# Fitting a minibinder to a beta-trefoil lectin domain

A phenylalanine sits on a strand of this target, offering an aromatic ring amid loops rich in aspartate. The target is a ricin-type beta-trefoil lectin domain protein from Gammaproteobacteria, and its partner is an 89-residue helical minibinder. Every complex here is a computer model, so the binding outcomes are predictions rather than measurements.

Target: MIVLRSESSQCLKADKAVAGAKTFVAACDLDQALQRWLLQNSQIQLENTQLCLSVNEISDGQPAVLSNCQKSPKQRWIYRNHSFIVGELALDFTDFPDPIAVFEYHGRANQRWEPLSQLKKLVT

Starting binder: MPLIDELRAAVDGGDVPGARRAIDQLLPIDVRTLSDAQRRELVDLLQRALRRMRAAGLSFAQRSPAYRLAYGALMDDADYERFRAKVRQ

That ring is the target's Phe103, and the binder's fourth helix lies across it, presenting Phe60, Ser64, Tyr67, Arg68 and Tyr71. The fifth helix reaches toward the target's Thr94, Asp95 and Asn110. All mutations are in the binder, and each variant is compared with its parent, the best design so far.

## F60L/Y67F/D77N

This variant ranks worse than the starting design. Phe60 originally covers the target's Gly61, Thr94, Ala101 and Phe103, Tyr67 rests against Thr94 and Phe103, and Asp77 pairs with the target's Arg108. The mutations remove a ring, a hydroxyl and a charge, and with no reliable pose modelled, their effects cannot be separated.

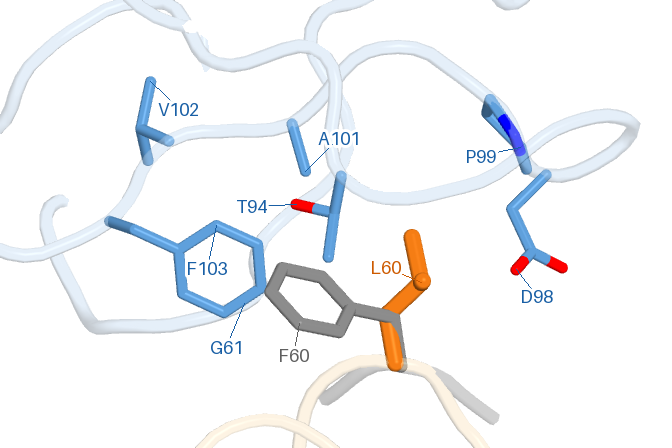
F60L beside the target's Gly61, Thr94, Ala101 and Phe103, with the old side chain gray, the new one orange and target residues blue. These views use one predicted model apiece and draw its polar contacts as dashes; some don't hold up in repeat predictions, and the text doesn't count them.

## S64V/M75S

Predicted affinity rises sharply, and this becomes the parent. Ser64 touched the target's Asp60 and Phe103, whereas Val64 meets Gly61 and Phe103. A nonpolar side chain plausibly suits that ring better. Ser75, in a loop, grazes the target's Arg108 where methionine made no lasting contact, so either mutation could contribute.

Elsewhere, the binder's Arg54 and Tyr67 gain hydrogen bonds to the target's Phe96 backbone and Asp95, respectively, while its Asp77 loses the salt bridge to Arg108.

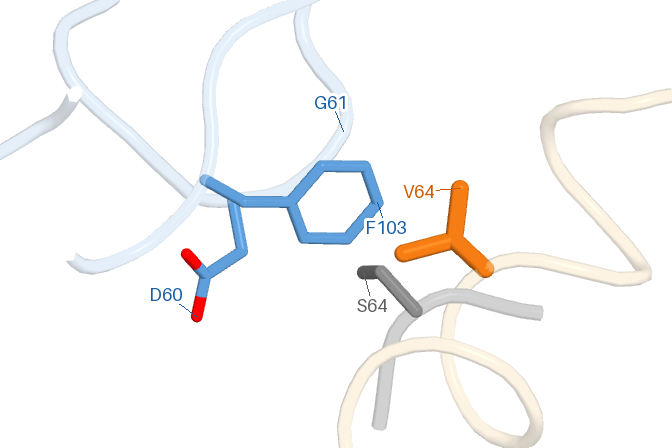
S64V with the target's Asp60, Gly61 and Phe103.

## R82D

The variant ranks far lower and yields no trustworthy pose. Arg82, on the fifth helix, has no persistent contact with the target, so the contacts do not explain this result.

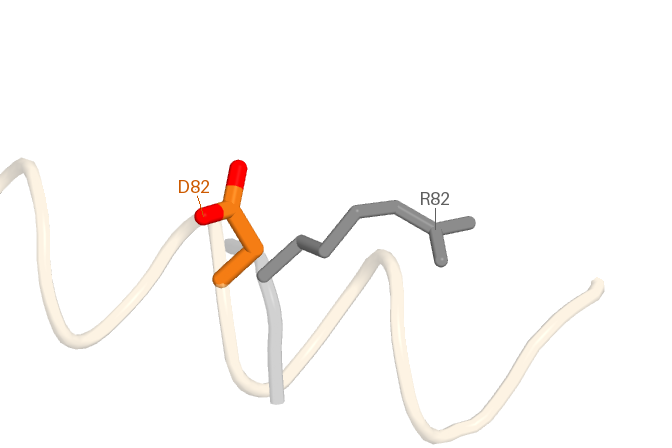
R82D, with no target residue near enough to draw.

## Y71T

This mutation is predicted to impair binding. Tyr71 hydrogen-bonds to the target's Asp92 and Asn110 and lies against Asp92, Phe103 and His106. Thr71 keeps only the His106 contact and a backbone hydrogen bond to the target's Arg108. Threonine has a hydroxyl too, but it is probably too short to reach the same partners.

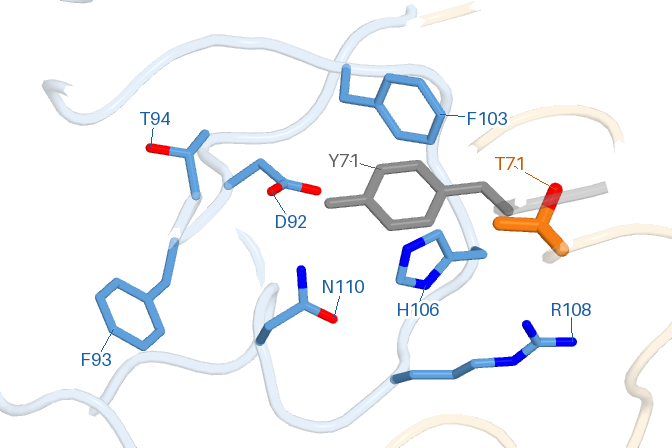
Y71T among the target's Asp92, Phe103, His106, Arg108 and Asn110.

## P28A/Y71T

The modelled interaction gets much weaker. Thr71 again gives up the target's Asp92, Asn110 and Phe103. Neither proline nor alanine at binder position 28 engages the target, leaving it unclear why the drop exceeds that of Y71T alone.

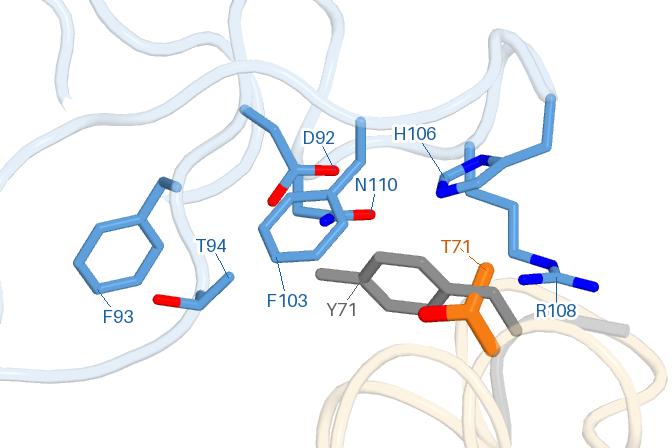
Y71T from the P28A/Y71T variant, near the target's Asp92, Phe103 and Asn110.

## R63L/R68N/Y80R

Together these rank far worse, and the model finds no dependable pose. In the parent, Arg63 forms a salt bridge with the target's Asp98, and Arg68 with Asp60 and Glu104. Tyr80 bonds to the target's Phe93 backbone and touches Asn110. Removing positive charges that face acidic residues is a likely cost, though replacing the tyrosine may also matter.

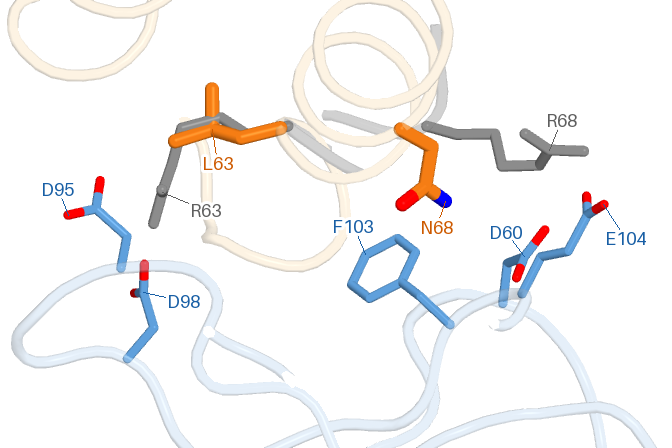
R68N and R63L laid onto the parent's pose, near the target's Asp60, Asp98 and Glu104.

## R84H/R88E

Predicted affinity falls steeply. The parent's Arg84 and Arg88 lean on the target's Phe93 and Phe96, respectively, while the variant cannot be placed with confidence. Histidine shortens the reach, and glutamate may bring unwelcome negative charge toward the target's Asp95.

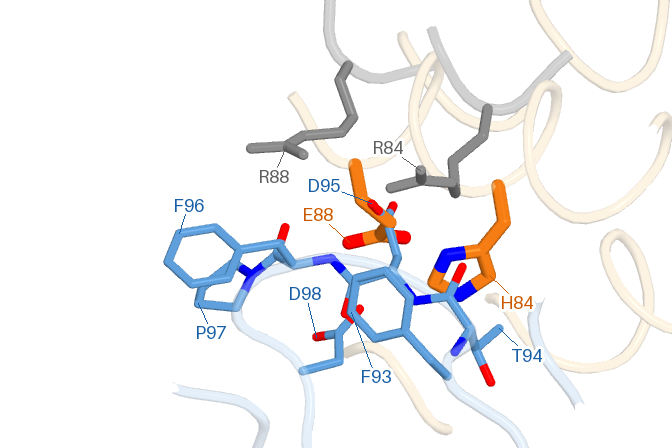
R84H and R88E overlaid on the parent's pose beside the target's Phe93, Asp95 and Phe96.

## Y71T/R82D

This pair ranks lower than the parent. Thr71 loses the tyrosine's hydrogen bonds to the target's Asp92 and Asn110, and Asp82 stays clear of the target. Curiously, the decline is milder than with R82D alone, which cautions against treating mutations as additive.

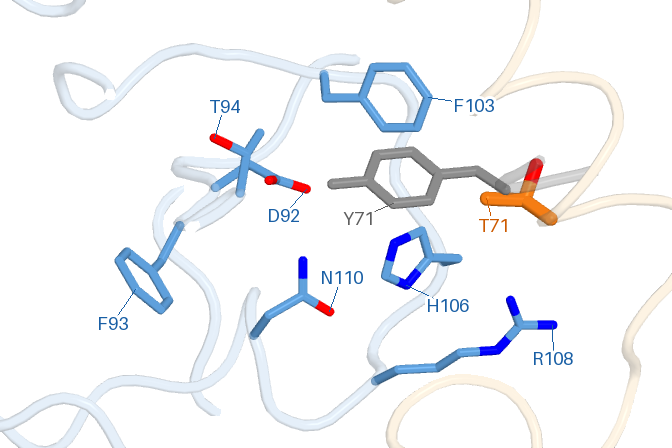
Y71T from the Y71T/R82D variant, with the target's Asp92, His106 and Asn110.

## L42V/Y71T

The variant ranks much worse. Here Thr71 merely brushes the target's His106, and even its backbone bond to Arg108 disappears. Position 42, on the binder's third helix, is outside the interface with either side chain, so any effect it has is probably indirect.

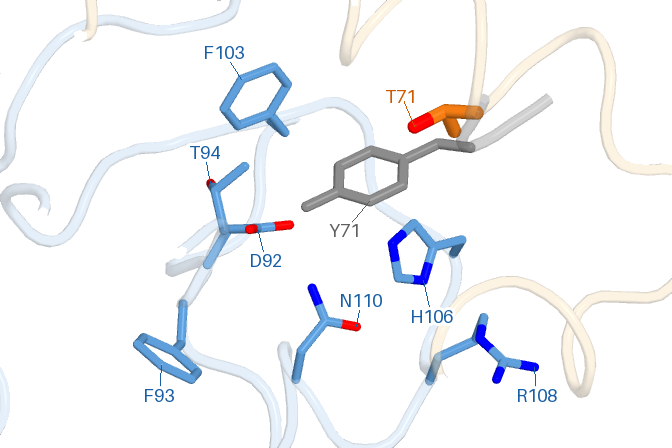
Y71T from the L42V/Y71T variant, beside the target's Phe103, His106 and Arg108.

## D77N/R88A

These mutations are predicted to impair binding severely, and no convincing pose emerges. The parent's Asp77 pairs with the target's Arg112 and bonds to the Ala109 backbone, while its Arg88 touches Phe96. Asparagine cannot form a salt bridge and alanine has little reach, so either change could be responsible.

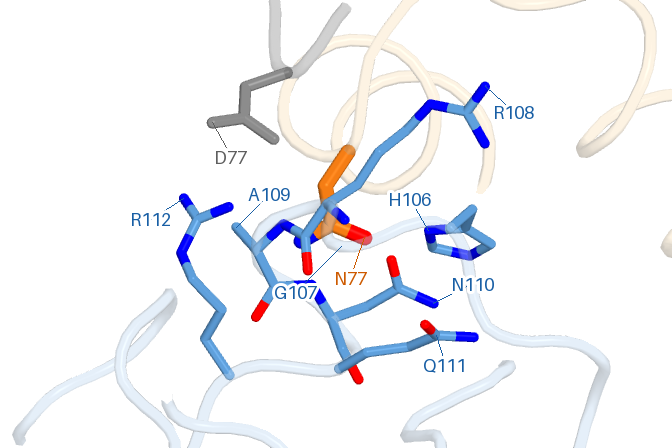
D77N placed on the parent's pose near the target's Arg108, Ala109 and Arg112.

## G72Q

The modelled interaction gets much stronger, making this the new parent. Neither glycine nor glutamine here holds a contact with the target. Glutamine favors a helix more than glycine does, so it may steady the fourth helix right beside Tyr71.

The binder's Arg84 now touches the target's Asp95. The gain comes even though the binder's Asp77 loses its links to Ala109 and Arg112, and its Glu81 approaches the target's similarly charged Glu7.

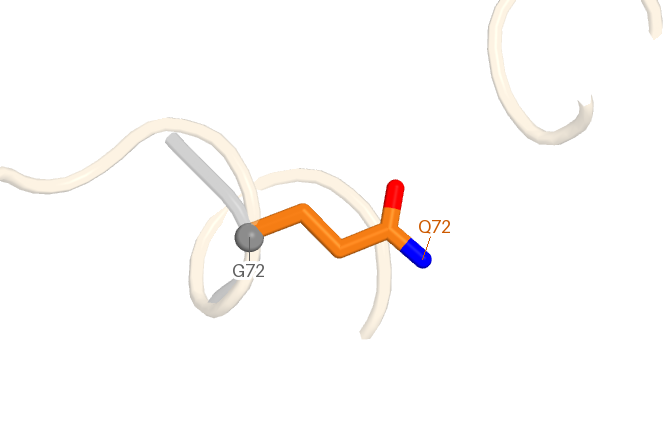
G72Q, with no target residue close enough to be shown.

## Y71T with Gln72 in place

Against the updated parent, Y71T ranks far lower. Thr71 touches the target's Phe103 and His106 but still lacks the hydrogen bonds to Asp92 and Asn110. Contact with those rings is apparently not enough to replace tyrosine.

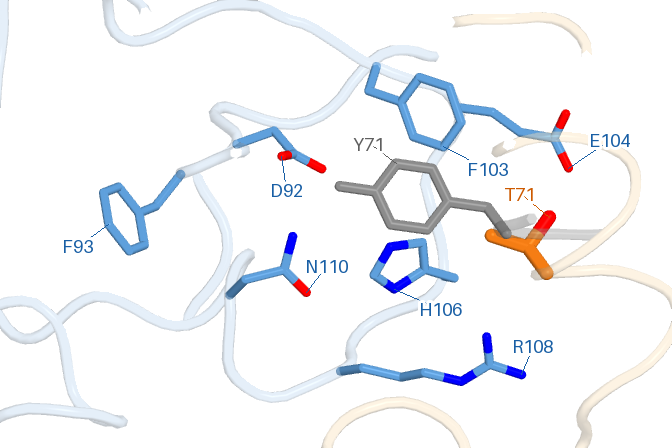
Y71T in the Gln72 background, with the target's Asp92, Phe103, His106 and Asn110.

## F60K

Predicted affinity falls a long way. Phe60 spreads over the target's Gly61, Thr94, Asp98, Ala101 and Phe103, whereas the lysine variant has no credible pose. Although Asp98 offers an opposite charge, this patch seems to call for a broad nonpolar ring.

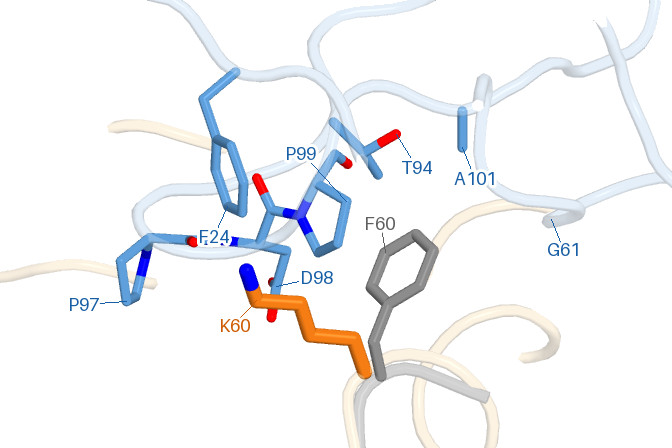
F60K superimposed on the parent's pose, near the target's Gly61, Thr94, Asp98 and Ala101.

## D36P/Y71T

This combination ranks far worse. Thr71 once more loses the target's Asp92, Asn110 and Phe103, and position 36 stays out of the interface. Y71T alone already causes a large drop from this parent, so the proline need not be at fault.

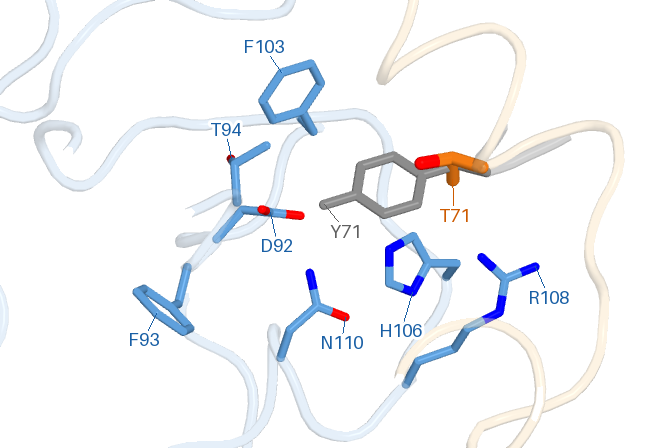
Y71T from the D36P/Y71T variant, facing the target's Asp92, Phe103 and Asn110.

## L42V/L74M/R82D

The trio is predicted to improve binding, and all of it is carried forward. Met74 keeps leucine's backbone hydrogen bond to the target's Arg108 and adds packing against that residue, perhaps because its flexible chain can lie along the arginine. Val42 and Asp82 remain away from the target.

The binder's Arg84 gains a salt bridge to the target's Asp95, and its Arg88 bonds to the Phe96 backbone, while Arg54 and Tyr67 release that loop. L74M is the likeliest direct contributor, but it is never tested alone. Asp82 is evidently tolerated in this setting.

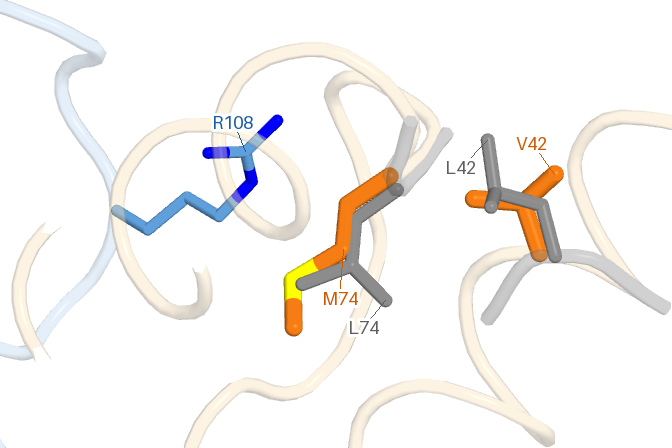
L74M and L42V, shown with the target's Arg108.

## R68W/Y71F/A78L

The variant ranks much lower, with its pose uncertain. Trp68 cannot reproduce arginine's salt bridge to the target's Asp60, and Phe71 lacks the hydroxyl that reaches Asp92 and Asn110. Leu78 adds bulk where alanine only skims the target's Arg108. The polar losses are plausible causes, though neither is isolated.

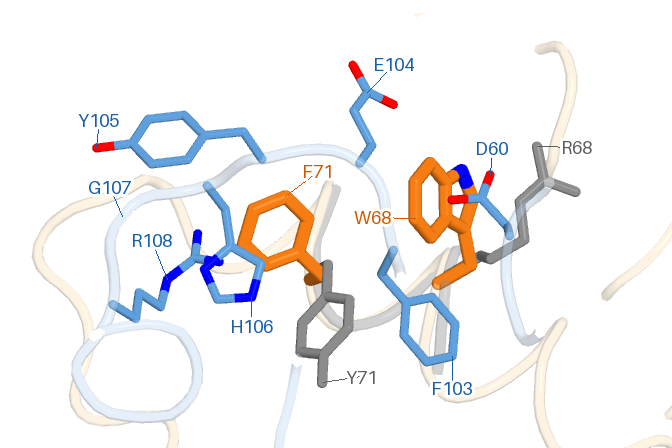
Y71F and R68W set onto the parent's pose, near the target's Asp60, Phe103 and His106.

## D76T/A78E

The modelled interaction becomes far weaker. Thr76, like aspartate, only grazes the target's Arg108, and Glu78 loses alanine's light contact despite carrying a complementary charge. The binder's Met74 also stops packing against Arg108, and Ser75 loses its backbone bond to it, suggesting that the loop has shifted.

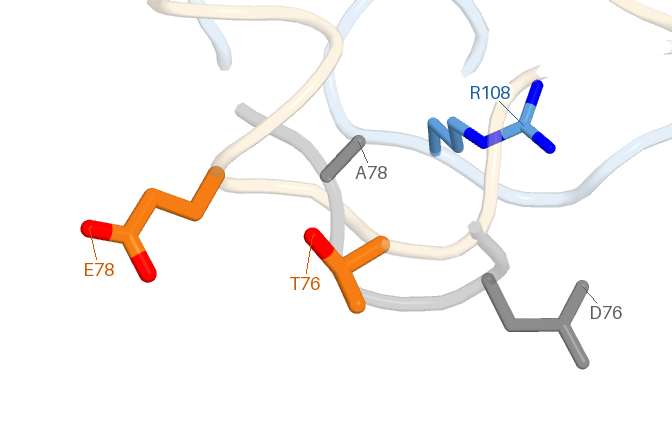
D76T and A78E beside the target's Arg108.

## The final design

The best design carries L42V/S64V/G72Q/L74M/M75S/R82D. It ranks far better than the start, and its interface is predicted with confidence.

Final binder: MPLIDELRAAVDGGDVPGARRAIDQLLPIDVRTLSDAQRREVVDLLQRALRRMRAAGLSFAQRVPAYRLAYQAMSDDADYEDFRAKVRQ

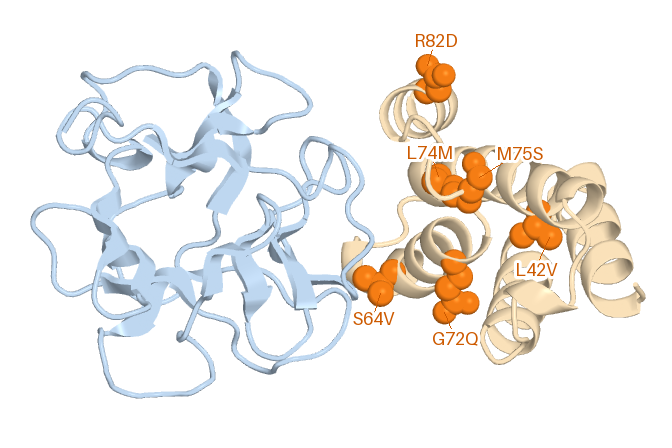
The final complex, with the target pale blue, the binder pale orange and side chains that differ from the start as orange spheres.

## What this target wants

The predictions favor a nonpolar center around the target's Phe103, with an aromatic ring at binder position 60, a compact hydrophobe such as valine at 64, and tyrosine at 67. At 71 they favor tyrosine, whose ring meets the target's Phe103 and His106 while its hydroxyl reaches Asp92 and Asn110.

Around that center, the best model uses binder arginines at 63, 68, 84 and 88 to meet the target's Asp98, Asp60 and Asp95, with Tyr80 against Thr94 and Asn110. Evidence for these positions comes from combined mutations. Glutamine is favored over glycine at 72, followed by a loop whose Met74 and Ser75 hold the target's Arg108.

The predictions argue against lysine at 60, threonine at 71 and removing the arginines that face the acidic loops. They also discourage adding a charge simply because its opposite is nearby, or assuming that a mutation outside the interface acts the same way in every parent.